The target is a group II intron maturase-specific domain-containing protein from Gammaproteobacteria, or possibly one domain of it. Its binding site is almost entirely helical and mixes aromatic and aliphatic side chains with charged ones.

The target sequence: MKRTIESLNPRLRGWANYFGLGESKQAWEELDGWIRRRLRGLIWRQAKTRRRRTELLRKGGLTEERAWHSARNGHGPWWNAGASHMNHAFPKAFFDRLGLVSLASTARYLQRLA

The starting design, an 89-residue minibinder: SFEEELKEIYEKYKEMIEELDELIKEAKEKGDEKKAEKLELLRRLVVILYNLVKILKKESKESEEGKRILKAFKIPFDFSEKILEKIKQ

Structure prediction before any mutation:
């Protein structure tokens, strides 16, 4: 019944290939996100002071007021690493520009090589 | 249990690294540089996963986040194992 229309529709075929990676893709992206959160926690810990934390958040695009309030929240590095202010200041793109290689990208490359 | 599953996946990653080391040595001794390069890339990925599992194991306590991350490590292990078998062929 299904004819060669599926083979003539590259968009449909591409969608099927992408969909076949769904559950696996989510697991890899989960780990990539966990890595980024740990790195944000390290950045927060290394800043040490409210002043330095305010400064890094401002450089990351937060307003002075939001940066100051966030730097004073009293939570630890792991909590702050997952918080909106740190995700705003240090998004995925920040780490990509530093050359952080994603596990998801590496896995896709290995899958093609094998 | 959560702790037992963590220990199990930790040991599985460790064992895969040991197997990869042996296979890389064999490929280099045979002069099969393409196979060695594929194995080394896989080893790099597996070492990263191993170190992340080690961190989770050290910091483990049963929580929603911990269970979610543990589940996330099982799929990359199965993937790595499948890739390894393909490279060995």
């Amino acid at each position: 019944m299904k004819r060669t229309i599926e083979s003539l529709n590259p968009r449909l075929r591409g969608w099927a290939n992408y969909f076949g990676l769904g559950e696996s893709k989510q697991a890899w992206e989960e780990l990539d996100g966990w890595i980024r959160r740990r790195l944000r926690g390290l950045i927060w810990r290394q800043a040490k002071t409210r002043r330095r934390r305010t400064e890094l958040l401002r450089k990351g695009g937060l307003t002075e007021e939001r940066a100051w309030h966030s730097a004073r929240n009293g939570h630890g590095p792991w909590w702050n690493a997952g918080a909106s202010h740190m995700n705003h200041a240090f998004p995925k793109a920040f780490f990509d520009r530093l050359g952080l290689v994603s596990l998801a990208s590496t896995a896709r490359y290995l899958q093609r090589l094998a | 249990s959560f702790e037992e599953e963590l220990k199990e996946i930790y040991e599985k990653y460790k064992e895969m690294i040991e197997e990869l080391d042996e296979l890389i040595k064999e490929a280099k001794e045979k002069g099969d540089e393409k196979k060695a390069e594929k194995l080394e890339l896989l080893r790099r990925l597996v070492v990263i996963l191993y170190n992340l599992v080690k961190i989770l194991k050290k910091e483990s306590k049963e929580s929603e986040e911990g269970k979610r991350i543990l589940k996330a490590f099982k799929i990359p292990f199965d993937f790595s194992e499948k890739i390894l078998e393909k490279i060995k062929q």

All structures and binding effects here come from computation, not from experiment. The binder meets the target with its second and third helices. Each round makes one replacement in the incumbent, the best design so far.

Binder Ile83, in the third helix, rests against target Ala114. What follows from changing isoleucine 83 to glutamine?

Prediction: Binding is weaker. Gln83 only grazes target Leu110 and Gln111, although binder Ile55 gains contact with target Trp34. A polar amide is probably a poor partner for alanine's methyl group.

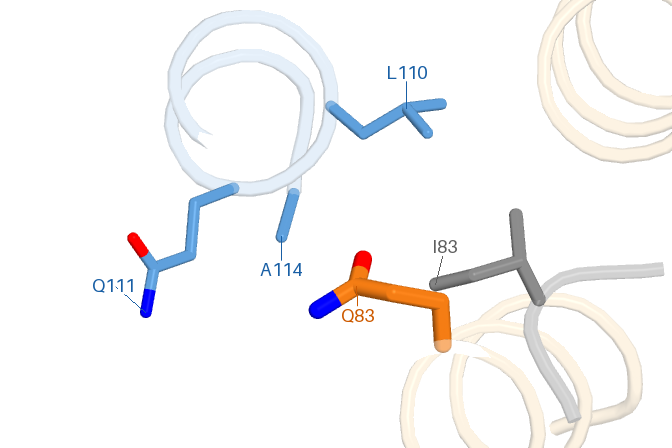
Isoleucine 83 to glutamine near target Leu110, Gln111 and Ala114, with the old side chain gray, the new one orange and target residues blue. Here and below, any dashes link polar atoms that lie close in one sampled model; the text follows the consensus of the predictions, so the two can differ.

In the second helix, binder Leu52 nestles against target Trp34 and Ile35. How does the design respond to leucine 52 to phenylalanine?

Prediction: The replacement weakens predicted binding. The variant has no reliable placement on the target, so its contacts are unknown. The rigid ring may be too bulky here.

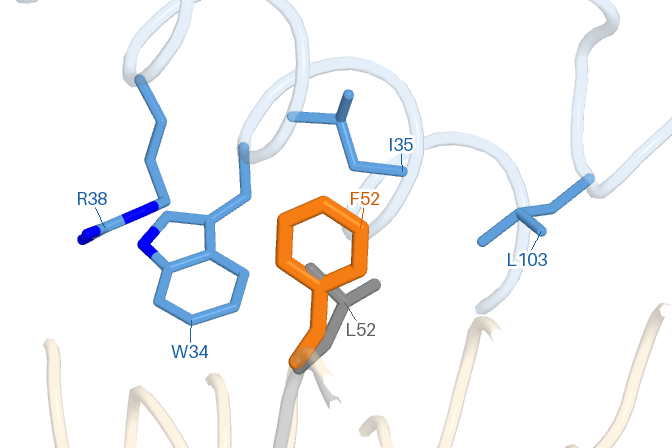
Leucine 52 to phenylalanine, overlaid on the incumbent's pose, with target Trp34, Ile35, Arg38 and Leu103.

One turn along, binder Ile55 lies against target Arg38. What does isoleucine 55 to serine do?

Prediction: Computed binding is about the same, and the incumbent stays. Ser55 just brushes target Trp34 and Arg38, which suggests that the isoleucine's packing contributes little.

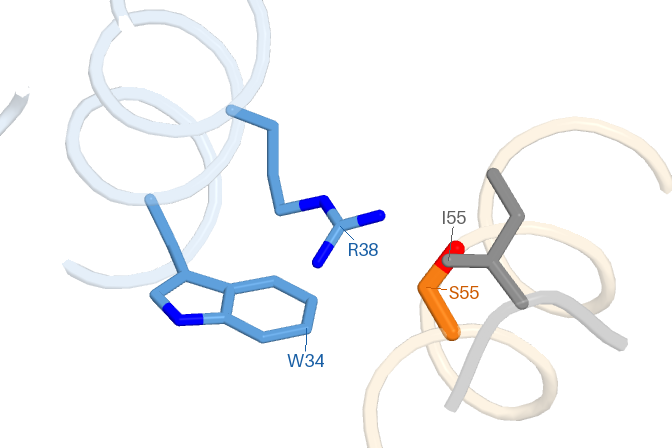
Isoleucine 55 to serine beside target Trp34 and Arg38.

Binder Leu41, in the second helix, contacts target Tyr109 and Leu110. What comes of leucine 41 to alanine?

Prediction: Predicted binding is stronger, and this variant becomes the incumbent. Ala41 makes only glancing contact with target Tyr109, Leu110 and Leu113, while binder Lys38 now settles against target Leu113. The smaller side chain may let this end of the helix seat more comfortably.

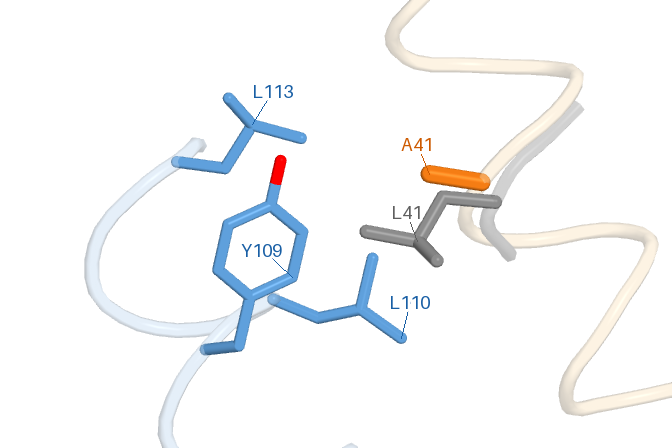
Leucine 41 to alanine with target Tyr109, Leu110 and Leu113.

In this incumbent, binder Ile48 of the second helix scarcely reaches target Leu103. What about isoleucine 48 to lysine?

Prediction: The model gives stronger binding, so Lys48 joins Ala41 in the incumbent. The lysine lies against target Leu103. Its long hydrocarbon stem probably supplies the contact while its charged tip can stay in water.

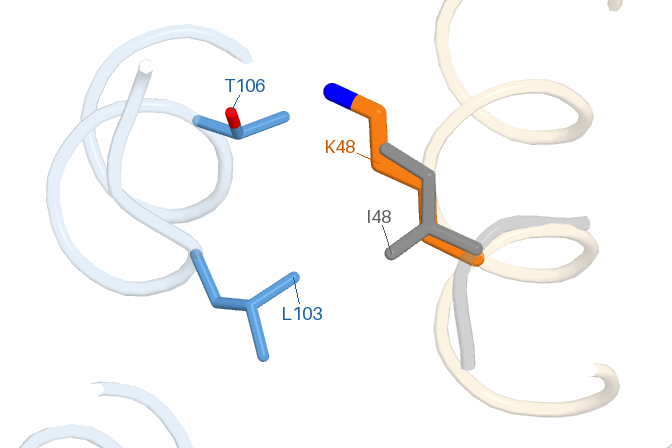
Isoleucine 48 to lysine near target Leu103 and Thr106.

Binder Arg68, in the third helix, lies along target Glu30 and forms a salt bridge with it. Where does arginine 68 to glutamine lead?

Prediction: Modelled binding becomes far weaker. Gln68 still touches Glu30 and hydrogen-bonds to it, but the salt bridge is gone, and binder Ile69 and Ala72 lose contact with that glutamate. A neutral hydrogen bond apparently cannot stand in for the charge pair.

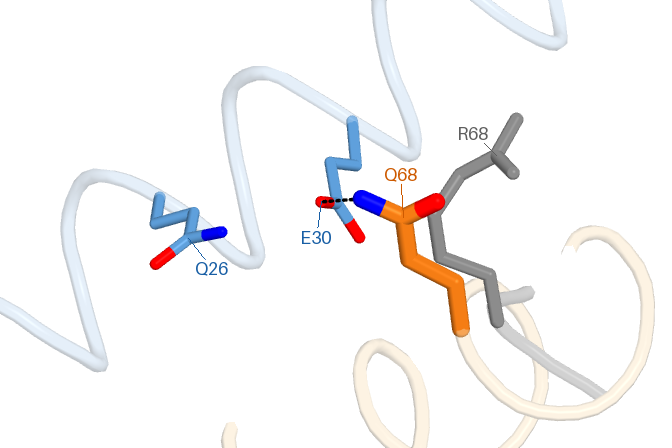
Arginine 68 to glutamine with target Gln26 and Glu30.

Binder Ile83 still meets target Ala114. With Ala41 and Lys48 in place, how does isoleucine 83 to glutamine fare?

Prediction: This time predicted binding is much weaker, and no dependable arrangement of the complex emerges. Both results suggest that this position needs nonpolar packing, though the contacts do not explain the larger penalty here.

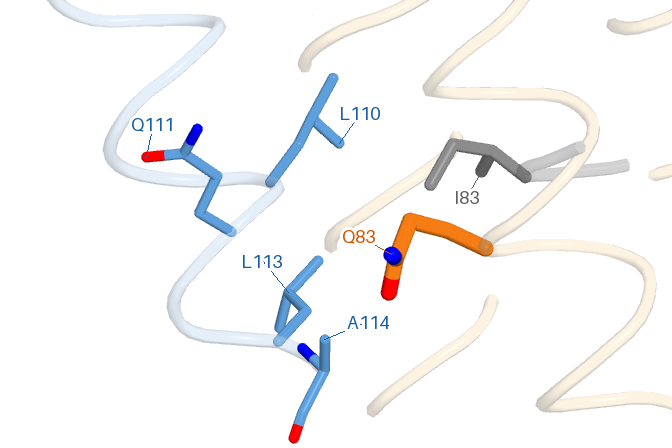
Isoleucine 83 to glutamine near target Leu110, Gln111, Leu113 and Ala114.

Binder Glu65, in the third helix, forms a salt bridge with target Arg37, and both touches and hydrogen-bonds to target Trp78. What is the effect of glutamate 65 to glutamine?

Prediction: Far weaker binding is expected. Gln65 keeps both interactions with Trp78 but loses the salt bridge. Since the two side chains are nearly the same shape, the missing negative charge is the likely cause.

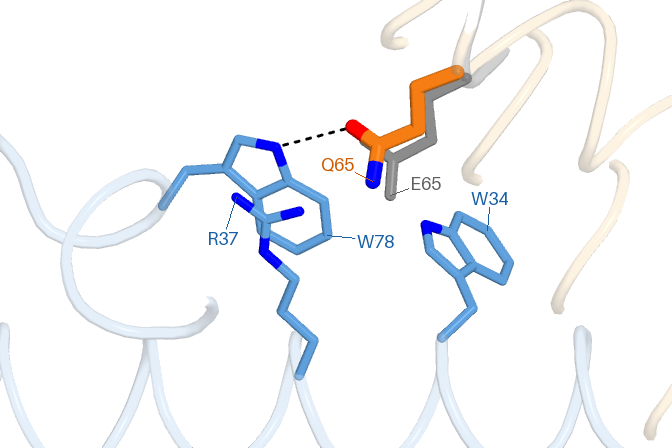
Glutamate 65 to glutamine with target Trp34, Arg37 and Trp78.

Binder Leu49, midway along the second helix, now only skims target Leu31 and Leu103. What happens with leucine 49 to valine?

Prediction: Computed binding is much weaker. Val49 contacts target Leu103, and binder Pro76 gains target Leu31, but binder Ala72 loses target Glu30 and binder Phe73 loses target Trp34. The leucine's shape may help position the neighboring third helix.

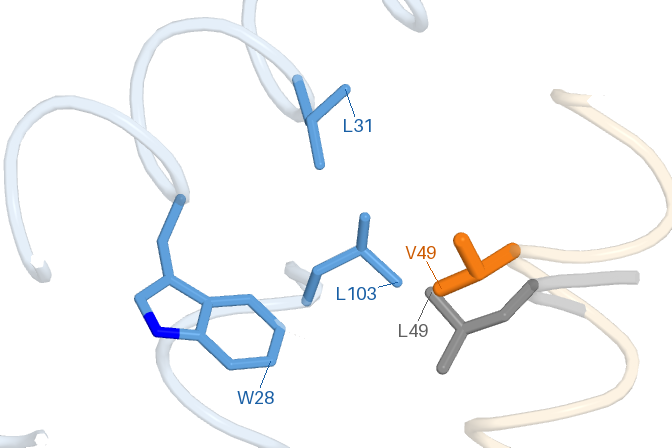
Leucine 49 to valine among target Trp28, Leu31 and Leu103.

In the same helix, binder Leu42 sits against target Leu110. How does leucine 42 to phenylalanine turn out?

Prediction: The design is predicted to bind far more weakly. Its position on the target is uncertain, so any reason is tentative, but a broad, flat ring may not fit where leucine does.

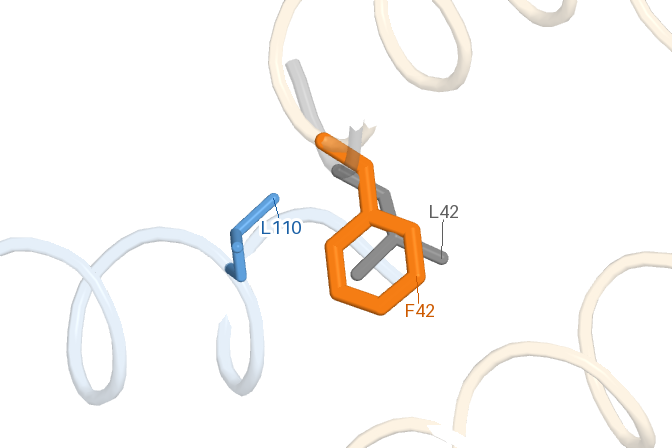
Leucine 42 to phenylalanine, overlaid on the incumbent's pose, with target Leu110.

Binder Leu45, a turn further on, contacts target Trp28, Thr106 and Leu110. What results from leucine 45 to lysine?

Prediction: Much weaker binding is computed, with no trustworthy model of the complex. Unlike position 48, this spot may be too enclosed by largely nonpolar groups for lysine's charge to reach water.

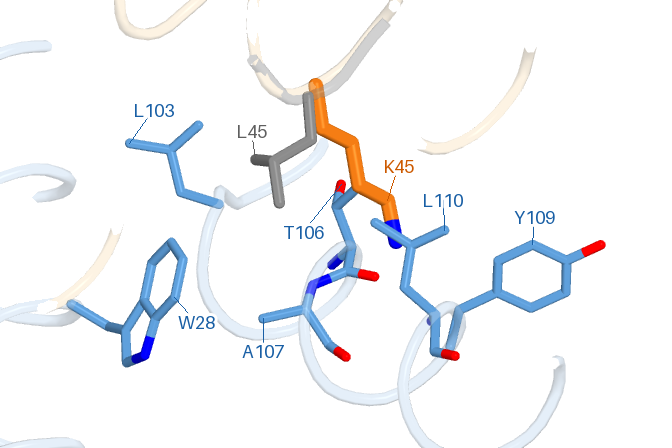
Leucine 45 to lysine, overlaid on the incumbent's pose, with target Trp28, Leu103, Thr106 and Leu110 among its neighbors.

Binder Leu49 retains its faint contact with target Leu31 and Leu103. What does leucine 49 to methionine bring?

Prediction: Again, predicted binding is far weaker. Met49 presses against both target leucines, yet binder Glu65 loses its packing and hydrogen bond with target Trp78. As with valine, a local gain accompanies losses on the third helix, suggesting that overall fit matters more than added contact here.

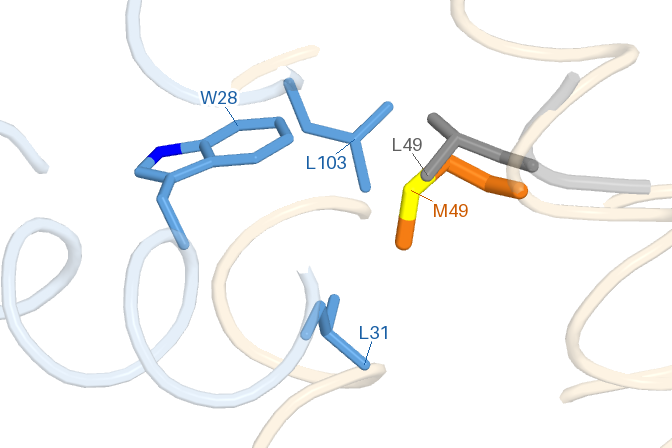
Leucine 49 to methionine among target Trp28, Leu31 and Leu103.

Binder Leu42 remains against target Leu110. What if the replacement is leucine 42 to lysine?

Prediction: Expected binding is much weaker, and the variant cannot be placed with confidence. With both an aromatic and a charged substitute faring poorly, the position seems to need leucine's shape as well as its nonpolar character.

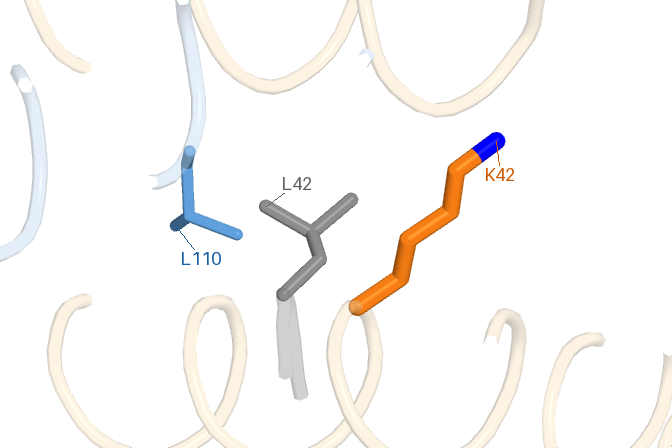
Leucine 42 to lysine, overlaid on the incumbent's pose, with target Leu110.

Binder Pro76 lies within the third helix, touching target Trp28. How does proline 76 to alanine affect the design?

Prediction: Stronger binding is predicted, and the incumbent now carries Ala41, Lys48 and Ala76. The alanine keeps the contact with Trp28, and binder Leu49 regains its contact with that ring. Proline cannot donate a backbone hydrogen bond, so alanine plausibly allows a more regular helix and a better fit.

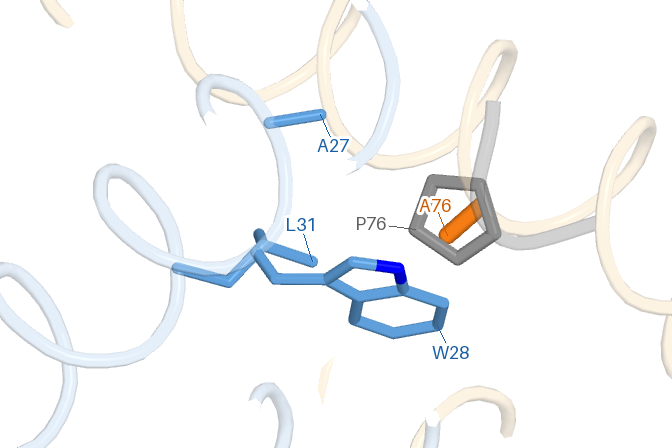
Proline 76 to alanine with target Ala27, Trp28 and Leu31.

Binder Ile55 still leans on target Arg38. What does isoleucine 55 to threonine produce?

Prediction: Modelled binding hardly changes, so isoleucine stays. Thr55 only brushes Arg38. This agrees with the serine result and points to a tolerant position.

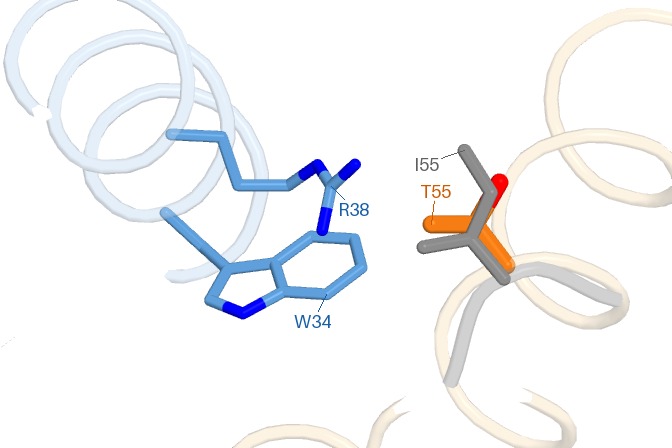
Isoleucine 55 to threonine beside target Trp34 and Arg38.

Binder Glu59, in the second helix, forms a salt bridge with target Arg38. What follows from glutamate 59 to aspartate?

Prediction: Computed binding holds about level, and the incumbent is retained. Asp59 preserves the salt bridge, and binder Ile55 picks up target Trp34. The shorter acid evidently reaches far enough.

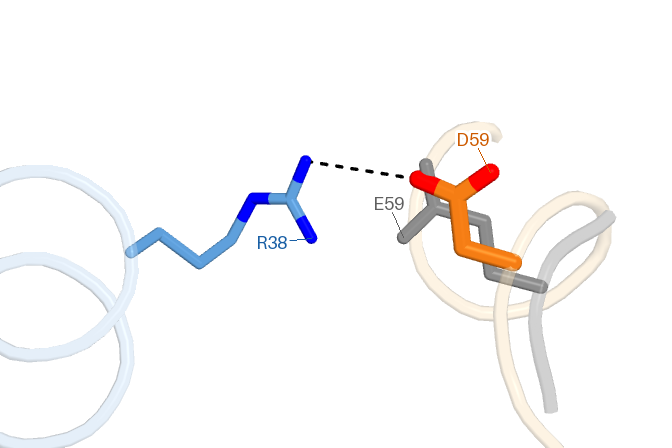
Glutamate 59 to aspartate with target Arg38.

Binder Phe2, in the first helix, has no lasting contact with the target. What comes of phenylalanine 2 to tyrosine?

Prediction: Predicted binding is essentially unchanged, and the replacement is not kept. Tyr2 also stays clear of the target, so its added hydroxyl presumably has little to offer the interface.

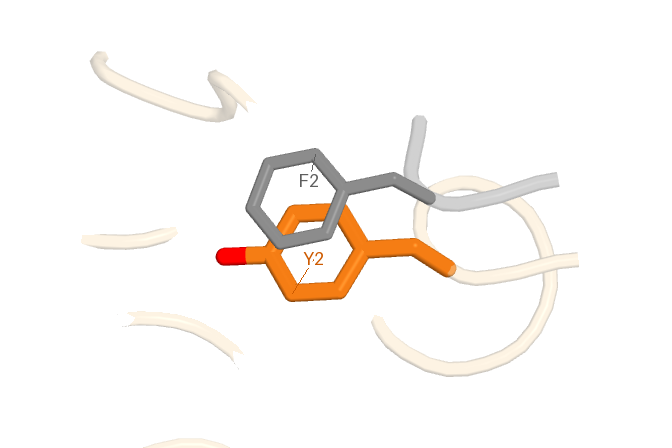
Phenylalanine 2 to tyrosine, with no target residue near enough to draw.

The best design overall combines leucine 41 to alanine, isoleucine 48 to lysine and proline 76 to alanine. Its interface is modelled with confidence, and its predicted binding is far stronger than that of the starting design.

The final sequence: SFEEELKEIYEKYKEMIEELDELIKEAKEKGDEKKAEKLEALRRLVVKLYNLVKILKKESKESEEGKRILKAFKIAFDFSEKILEKIKQ

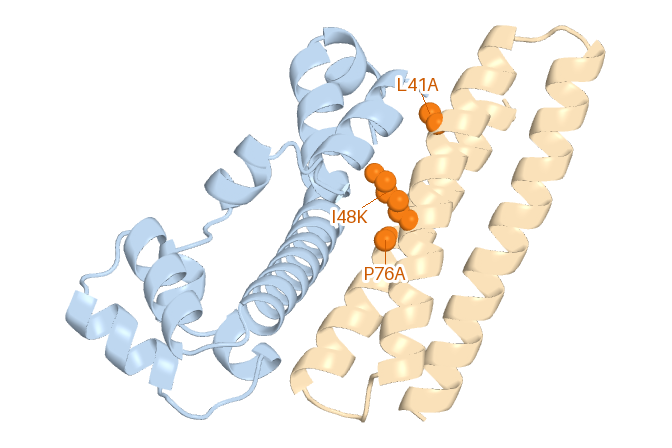
The whole final complex, with the target pale blue, the binder pale orange and the side chains that differ from the start as orange spheres.

What, then, does this target want? The predictions favor a closely fitted nonpolar core, with binder leucines at 42, 45, 49 and 52 covering target Leu110, Trp28, Trp34 and Ile35, and binder Ile83 against target Ala114. Binder Ile69, Phe73 and Phe79 also line this surface, though their importance is untested.

Around that core, the predictions favor complementary charges: binder Glu65 for target Arg37, and binder Arg68 for target Glu30. At binder position 59, either acid serves target Arg38. They also favor small alanine at binder position 41, long lysine at 48 and helix-friendly alanine at 76, while 55 tolerates small polar side chains.

The predictions argue against phenylalanine at binder positions 42 and 52, lysine at 42 and 45, valine or methionine at 49, and glutamine in place of Ile83 or of the charged residues at 65 and 68.